# A nanobody at the surface of a bacterial DUF5678 protein

Our target was a bacterial DUF5678 domain-containing protein, with this sequence: MAKQQDELIKVVPVRLSELWRKGLAVYERLREQLEREHWGKYVVIEPESGDYEVAPTRPEALLRMRQRHPDKVFISRRIGFLDKKRW

Our binder was a nanobody, which began as: QVQLVESGGGLVQPGGSLRLSCAASGFTSNIILMAWFRQAPGKEREGVSWLQSADGSTTYVDSVKDRFTISRHNANNTVYLQMNMLKPEDTAIYYCAALGSDLDNIPGVLDTYWGQGTQVTVSS

In silico complex, binder last:
Amino acid sequence: MAKQQDELIKVVPVRLSELWRKGLAVYERLREQLEREHWGKYVVIEPESGDYEVAPTRPEALLRMRQRHPDKVFISRRIGFLDKKRW
Amino acid sequence: QVQLVESGGGLVQPGGSLRLSCAASGFTSNIILMAWFRQAPGKEREGVSWLQSADGSTTYVDSVKDRFTISRHNANNTVYLQMNMLKPEDTAIYYCAALGSDLDNIPGVLDTYWGQGTQVTVSS
């Protein structure tokens, strides 16, 4: 018997990859400003809204972000540490 | 924490094949998703293919579907990108990337780990 198929949306890597892509895009949009002004600090990004915080340590930025977004997954990274052009 | 080292790039003619390798070391159990990204001259870096560590499921962008295959070697934490039927528009620096837990293992926080990149050039 043909039934509704939820299996077409078996997308765990697609959902994670979309969240990841959005978080990376937020950083790229801010890169020049962040790297100029905040090299070596941490940014914590909420990928769905594009909201972010910058602080000298990851826990500092996270505290403020968790207050604003209690149940979201965040992408964090150190500003300026990139795979090809930075130390 | 996690270190990624790519290899296998090079110069190839249109229609040719290359296999990229990405060796992961460090605390690789923290990795939830492995991926290949690429950046062509003058363009933004784009994701190409993803592999979920837990169950091995894969996904691809449409432009490489049926030409590229991401896979892994269970014994040594190596991820591959088999690239077949290469086209000039596939010319790019290819980066291995991993998404995993942050250094402090904070719930709900993920970090990105990047390799240094390997150049792939498809020339006519």

Residues are numbered sequentially along each chain, without an antibody scheme. Every structure and effect here is a model's prediction, plausible but untested by experiment.

Let's begin with the site. Trp20, on a target helix, sat among side chains from the nanobody's framework and all three binding loops, CDR1 to CDR3. Nearby, CDR3 paired its backbone with a target strand at Phe74 and Ser76, while its aspartates formed salt bridges with target Arg58. Each new design was built from, and compared with, the best so far, which I'll call the working design.

## CDR3 beside the target's arginines

The first design changed asparagine 105 to glycine, and with that installed, the binder was predicted to be far inferior. The asparagine had no steady target contact, yet the model could no longer place the nanobody reliably. The contacts don't explain why.

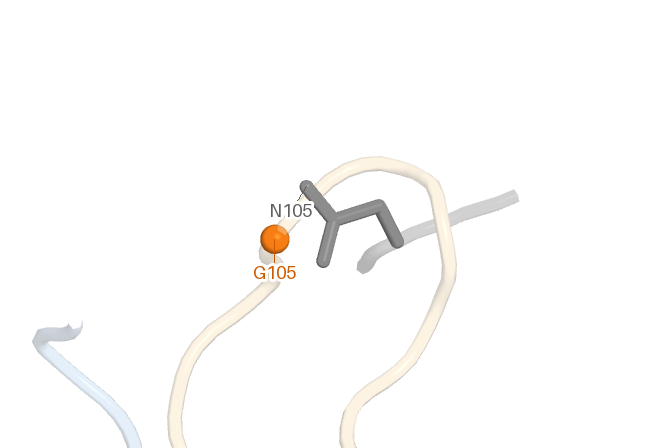
Asparagine 105 to glycine, with the old side chain gray and the new residue orange; target residues, blue in close-ups, are too distant to appear here. Only one of the repeated predictions is pictured each time, with dashes for its possible hydrogen bonds; the description keeps to bonds found in a majority of the models.

Next came proline 107 to tryptophan, which, from what the model said, likely diminished binding greatly. The proline had only grazed target Arg66, and the variant found no convincing placement. Perhaps the loop needed proline's rigidity, or had no room for tryptophan.

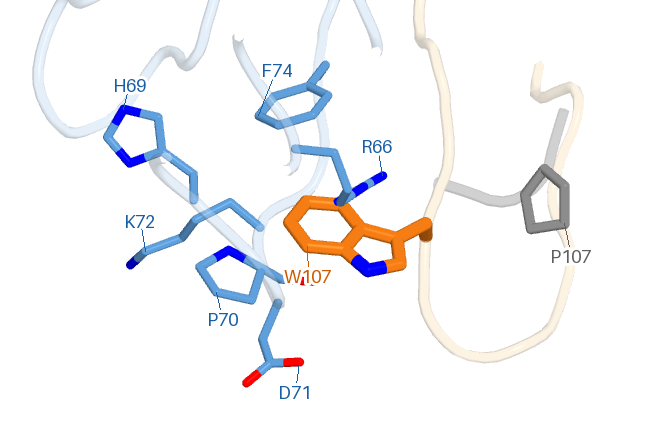
Proline 107 to tryptophan, overlaid on the earlier pose near target Arg66, His69 and Phe74.

One design combined alanine 35 to valine in CDR1 with leucine 103 to tyrosine and aspartate 111 to glutamate in CDR3. Its predicted affinity sank far below the working design's. Ala35 had rested on target Trp20, Leu103 had brushed target Arg58, and Asp111 had bonded to both that arginine and target Ser76. No dependable complex emerged. Every replacement was larger, so crowding is plausible, but we can't single one out.

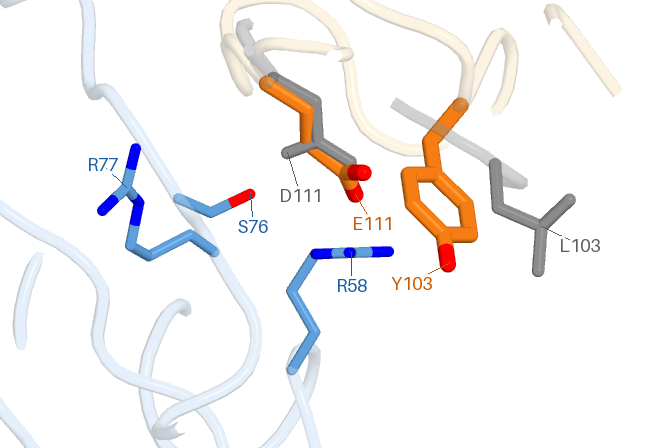
Aspartate 111 to glutamate and leucine 103 to tyrosine, overlaid on the earlier pose by target Arg58, Ser76 and Arg77.

## CDR2 and the Trp20 helix

The computed affinity conferred by tryptophan 50 to serine trailed the working design's badly. The binder's tryptophan had covered target Ser17 and Trp20, and without it the placement became uncertain. Serine was probably too small and polar to replace that broad surface.

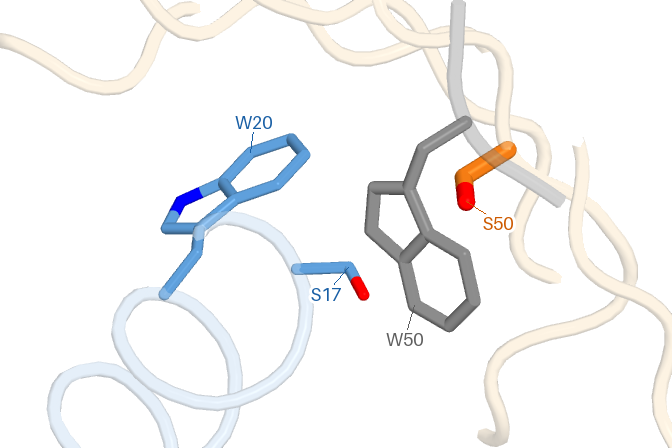
Tryptophan 50 to serine, beside target Ser17 and Trp20.

With glutamine 52 changed to threonine, the model again gave a much poorer binder. The glutamine had only skimmed target Val12 and Pro13, which hardly explains why the variant had no clear position on the target.

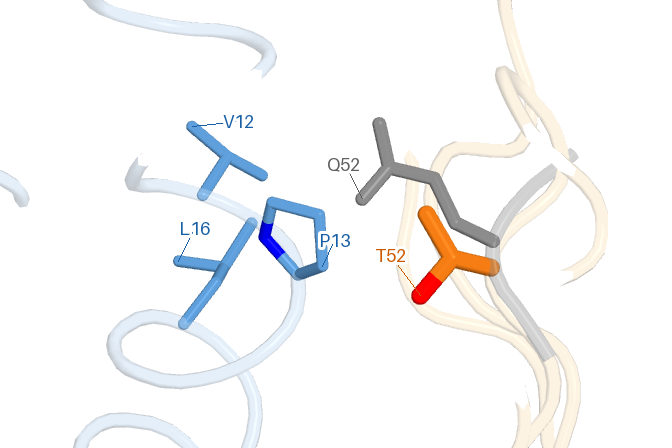
Glutamine 52 to threonine, near target Val12, Pro13 and Leu16.

## The paired strands

Then came valine 109 to aspartate, leucine 110 to isoleucine and threonine 112 to phenylalanine, which the model suggested weakened binding severely. In this CDR3 stretch, Val109 had packed against target Leu62 and Phe74, Leu110 had paired with the target strand, and Thr112 had hydrogen-bonded to target Trp20. No trustworthy arrangement remained. Putting a charge on a greasy patch could have been costly, though either other mutation might have contributed.

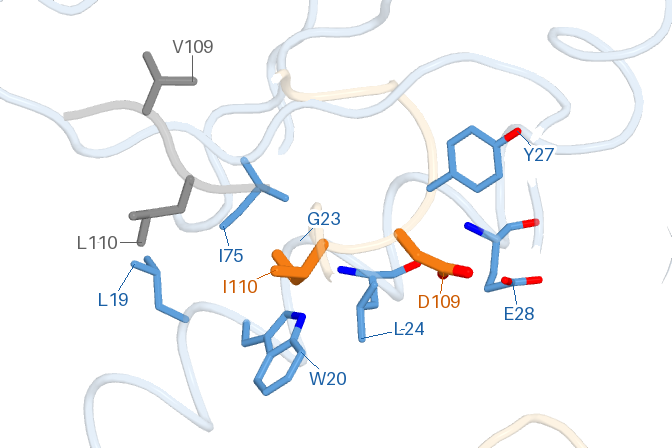
Leucine 110 to isoleucine and valine 109 to aspartate, overlaid on the earlier pose with target Trp20, Leu24 and Ile75.

Another design took serine 57 to valine, glycine 108 to phenylalanine and aspartate 111 to lysine. Its modelled affinity fell far below the working design's. Ser57, in CDR2, had touched target Pro13, and Gly108 had shared a backbone hydrogen bond with target Phe74. Lysine could have been repelled by target Arg58, but with combined mutations and no reliable structure, that remains a guess.

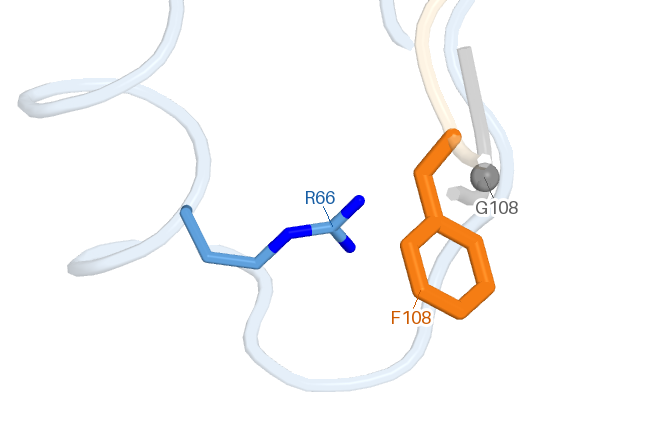
Glycine 108 to phenylalanine, overlaid on the earlier pose near target Arg66.

The affinity expected from alanine 97 to leucine, aspartate 104 to tryptophan and aspartate 111 to tyrosine also lagged far behind. This design enlarged a small residue against target Trp20 and removed acidic partners of target Arg58. Either could explain why the model failed to settle on a complex. We still had the starting nanobody as our working design.

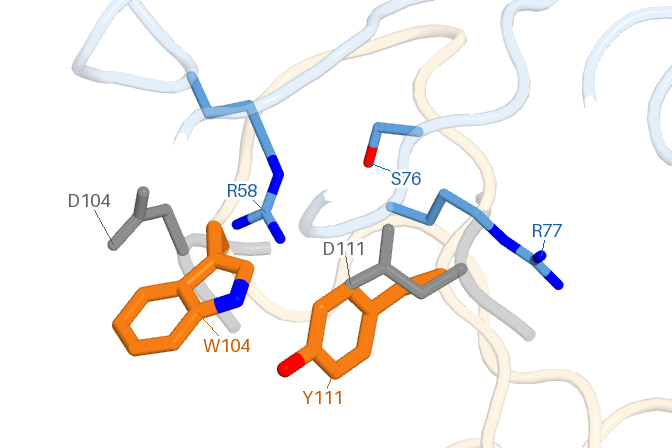
Aspartate 111 to tyrosine and aspartate 104 to tryptophan, overlaid on the earlier pose by target Arg58, Ser76 and Arg77.

## Around the target's Ser17 and amino terminus

With leucine 33 to valine, glutamine 52 to glutamate and serine 101 to arginine installed, one in each loop, the binder was predicted to be superior. Val33 kept leucine's packing against target Leu16, Ser17 and Trp20, giving up Pro13. Glu52 hydrogen-bonded to the side chain and backbone of target Ser17. Arg101, where serine had made no lasting contact, lay against target Gln5 and formed a salt bridge with target Asp6. These polar partnerships plausibly helped, although this comparison couldn't divide the credit. All three mutations were carried forward.

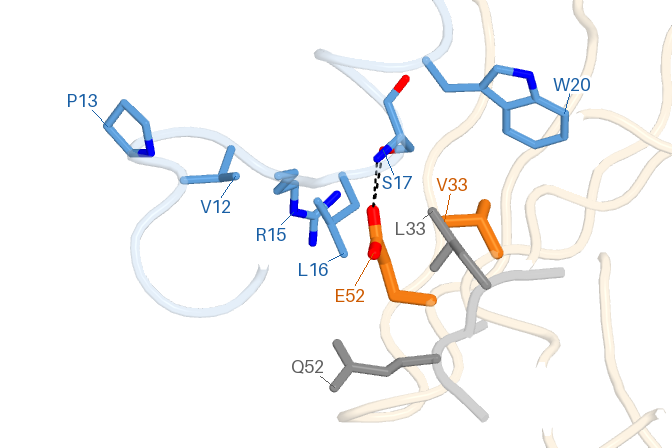
Leucine 33 to valine and glutamine 52 to glutamate, among target Pro13, Leu16, Ser17 and Trp20.

According to the model, isoleucine 32 to valine likely had little effect on binding. Both side chains at this CDR1 position leaned on target Leu16, so the extra carbon seemed dispensable. The working design kept isoleucine.

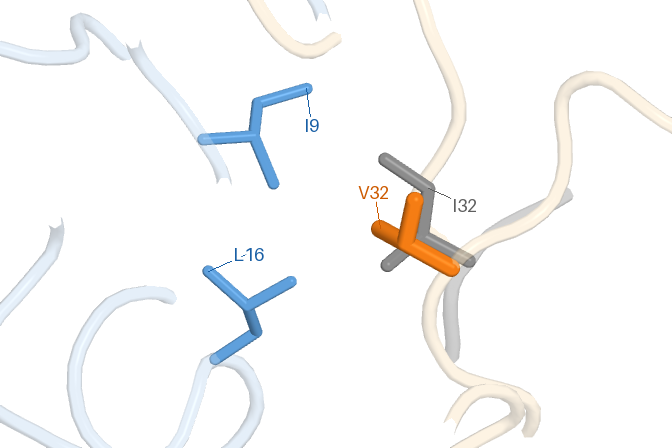
Isoleucine 32 to valine, beside target Ile9 and Leu16.

Asparagine 105 to glycine then came up again, and its predicted affinity rose above the working design's. The asparagine now lay at the fringe of the target's amino terminus. Glycine barely reached target Gln5, but binder Asp102 gained a backbone hydrogen bond to that residue as Val109 lost one, and Arg101 added packing against target Asp6. Flexibility may have helped once Arg101 anchored the loop. The mutation was kept, and the lesson is that the same change can have opposite effects in different backgrounds.

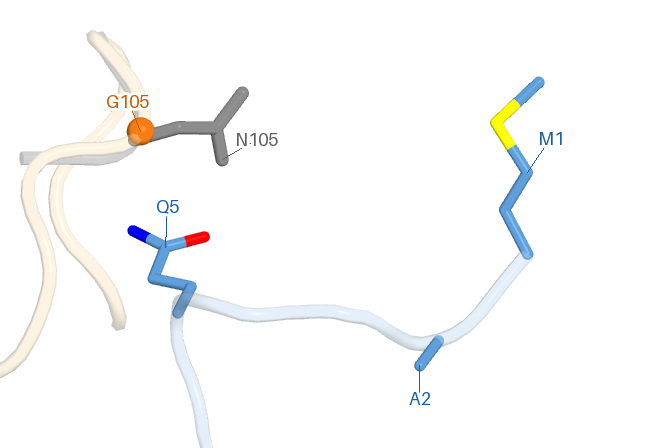
Asparagine 105 to glycine, near target Met1, Ala2 and Gln5.

## The patches at target Leu62 and Leu16

The computed affinity conferred by isoleucine 106 to phenylalanine roughly equalled the working design's. The ring, in CDR3, settled against target Pro59 and Leu62, whereas isoleucine had made only glancing contacts. More packing brought no evident benefit, and isoleucine stayed.

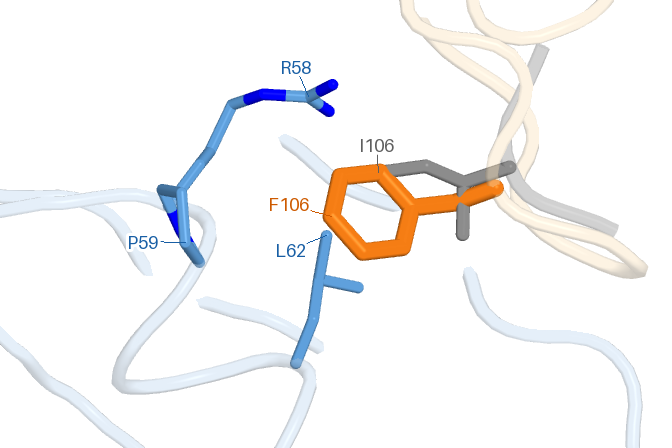
Isoleucine 106 to phenylalanine, by target Arg58, Pro59 and Leu62.

Changing valine 33 to leucine, its original identity, gave a predicted inferior binder. Leucine met the same target residues, Leu16, Ser17 and Trp20, but binder Ile32 lost its packing on target Leu16, and Glu52 lost its hydrogen bonds to target Ser17. This isolated a contribution from valine, which remained: its smaller size probably let its neighbours reach the helix.

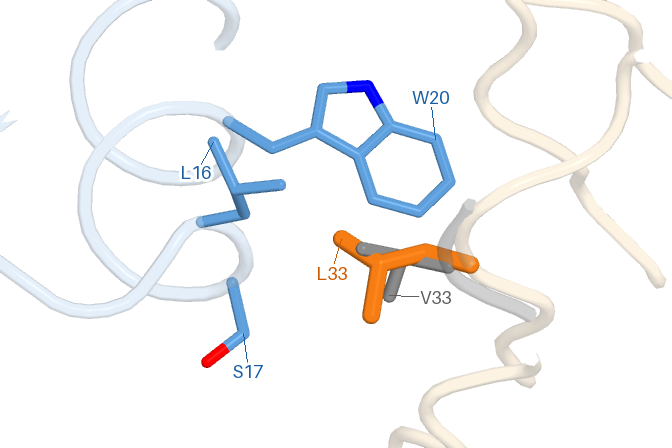
Valine 33 to leucine, against target Leu16, Ser17 and Trp20.

## The CDR3 backbone

From what the model said, glycine 108 to isoleucine likely reduced binding sharply. Isoleucine kept the backbone bond to target Phe74 and added packing on target Ile9 and Val73. Elsewhere, though, CDR3 lost packing on target Asp6, a hydrogen bond to target Gln5 and the salt bridge from Asp104 to target Arg58. A branched residue may have distorted the loop, and the mutation was dropped.

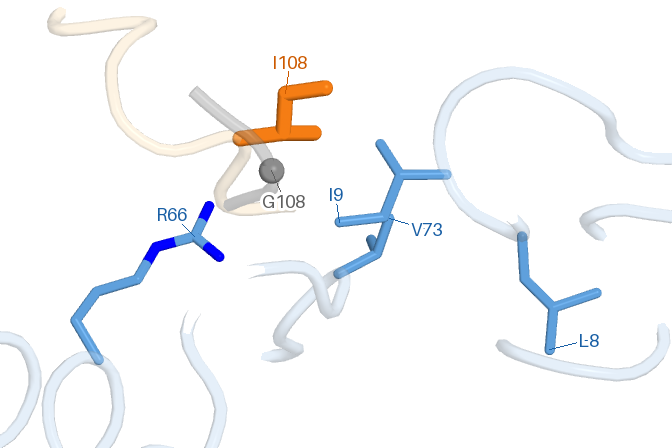
Glycine 108 to isoleucine, among target Leu8, Ile9, Arg66 and Val73.

For glycine 100 to serine, modelled affinity climbed above the working design's. Neither residue made steady contact with the target, so the effect was presumably indirect, through loop shape. Binder Leu99 took over from Leu110 against target Ile75, Pro107 met target Gln5, and the Gly108 backbone bonded to target Arg66. Asp104 lost its salt bridge here too, so that loss alone hardly explains the previous result. Ser100 joined the working design.

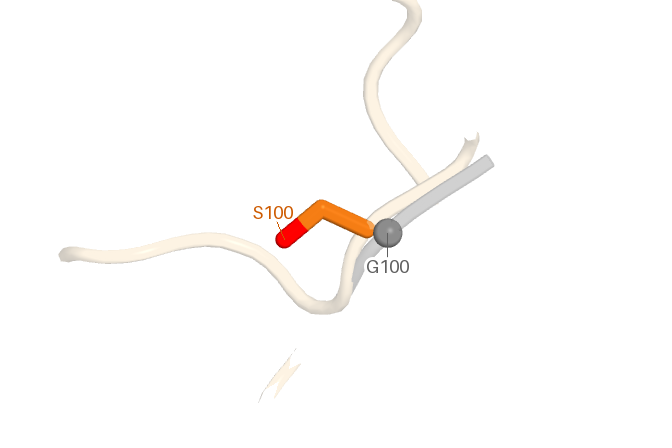
Glycine 100 to serine, with no target residue near enough to draw.

## From target Arg15 across to the strand

The affinity predicted for serine 57 to glutamate about matched the working design's. Serine had hydrogen-bonded to target Arg15. You might expect glutamate to form a salt bridge there, but it simply lay against the arginine, and serine was retained.

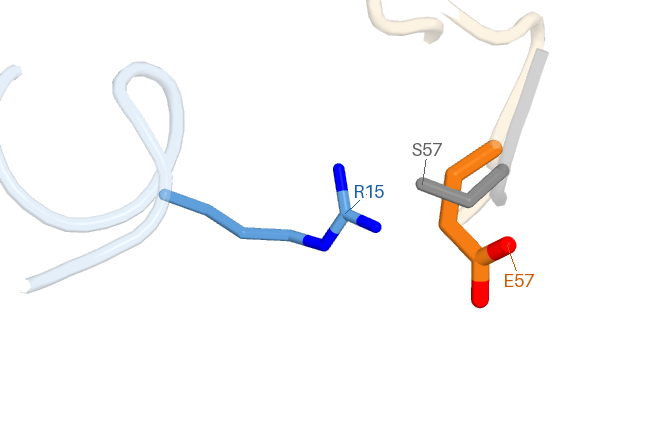
Serine 57 to glutamate, beside target Arg15.

With threonine 112 changed to histidine, the binder was computed to be far inferior. Histidine still touched and hydrogen-bonded to target Trp20, but lost threonine's bonds to the backbone of target Ser76 and its packing on target Arg77. Threonine, which stayed, was apparently compact enough to serve helix and strand at once.

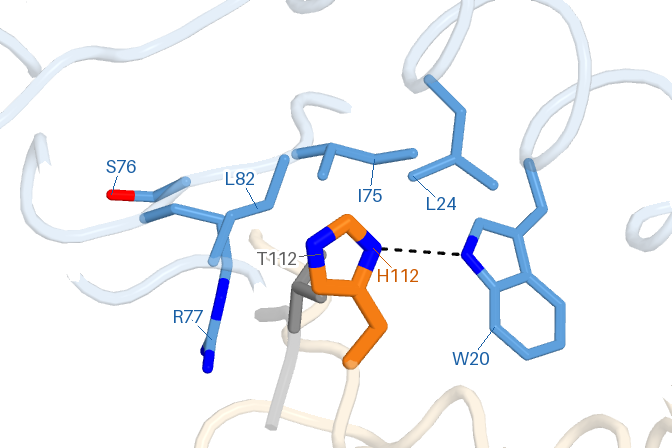
Threonine 112 to histidine, among target Trp20, Ser76 and Arg77.

Together, glutamate 52 to leucine, leucine 99 to phenylalanine and aspartate 111 to methionine greatly diminished predicted binding. The nanobody shifted on the target. Leu52 met target Val11 instead of bonding to Ser17, Phe99 met target Leu16 instead of Trp20 and Ile75, and Met111 scarcely reached target Arg58 and Ser76. Losing polar anchors may have let the interface slide, though the larger ring could have contributed. None was kept.

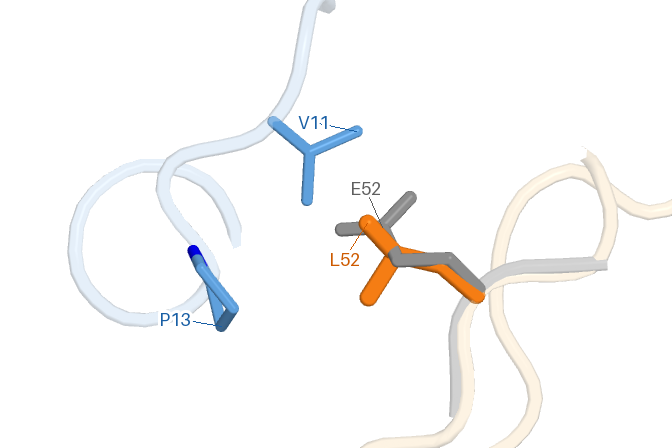
Glutamate 52 to leucine near target Val11 and Pro13, with the old binder overlaid on the new pose.

With threonine 59 to glutamine, alanine 98 to phenylalanine and aspartate 102 to leucine, expected affinity dropped far below the working design's. Gln59, in CDR2, turned a faint contact into hydrogen bonds with target Ser17 and Arg21, while position 98 still only brushed target Trp20. Leu102 rested on target Arg58 but lacked aspartate's salt bridge and its backbone bond to target Gln5. Those losses, or strain from the bulky Phe98, may have outweighed the gains, and the design was set aside.

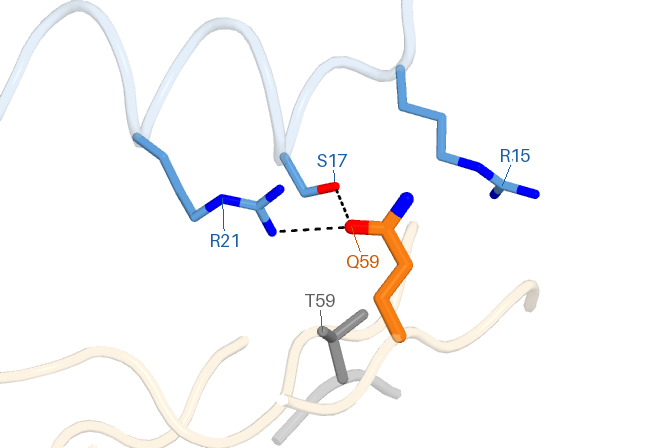
Threonine 59 to glutamine, near target Arg15, Ser17 and Arg21.

## The whole interface

The best design overall carried leucine 33 to valine, glutamine 52 to glutamate, glycine 100 to serine, serine 101 to arginine and asparagine 105 to glycine. It was predicted to bind far better than the start, with a confidently modelled interface.

Its sequence was: QVQLVESGGGLVQPGGSLRLSCAASGFTSNIIVMAWFRQAPGKEREGVSWLESADGSTTYVDSVKDRFTISRHNANNTVYLQMNMLKPEDTAIYYCAALSRDLDGIPGVLDTYWGQGTQVTVSS

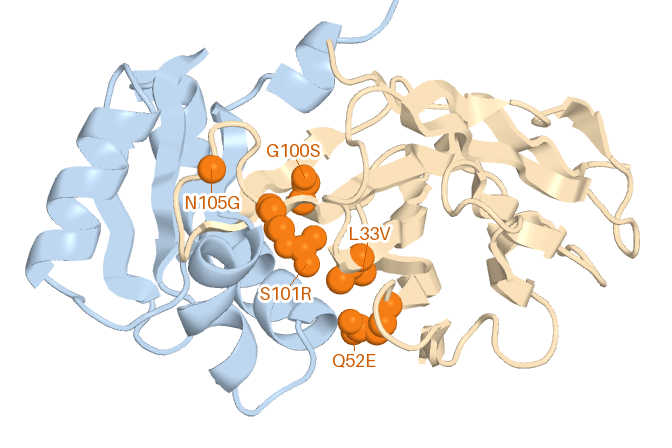
The whole final complex, with the target pale blue, the binder pale orange and side chains that differ from the start as orange spheres.

So what does this target want from a binder? The predictions favored a hydrophobic cradle for target Trp20, built from the binder's broad Trp50, compact Val33, Leu99, and small Ala35 and Ala97. They favored backbone pairing along the target strand, with glycine at binder position 108, hydrophobic side chains at 109 and 110, and threonine at 112.

Around that core, they favored matched polar partners: Glu52 for target Ser17, Arg101 for target Asp6, and Asp102 and Asp111 for target Arg58, although the evidence for these came from combined mutations. Ser100 and Gly105 seemed to help through loop shape, the glycine only after other changes were in place.

The predictions went against bulk at binder positions 107, 108 and 112, against shrinking Trp50 to serine, and against designs that replaced Asp102 or Asp111. A new contact alone did not ensure better predicted binding, so judge each mutation by what happens to the rest of the interface as well.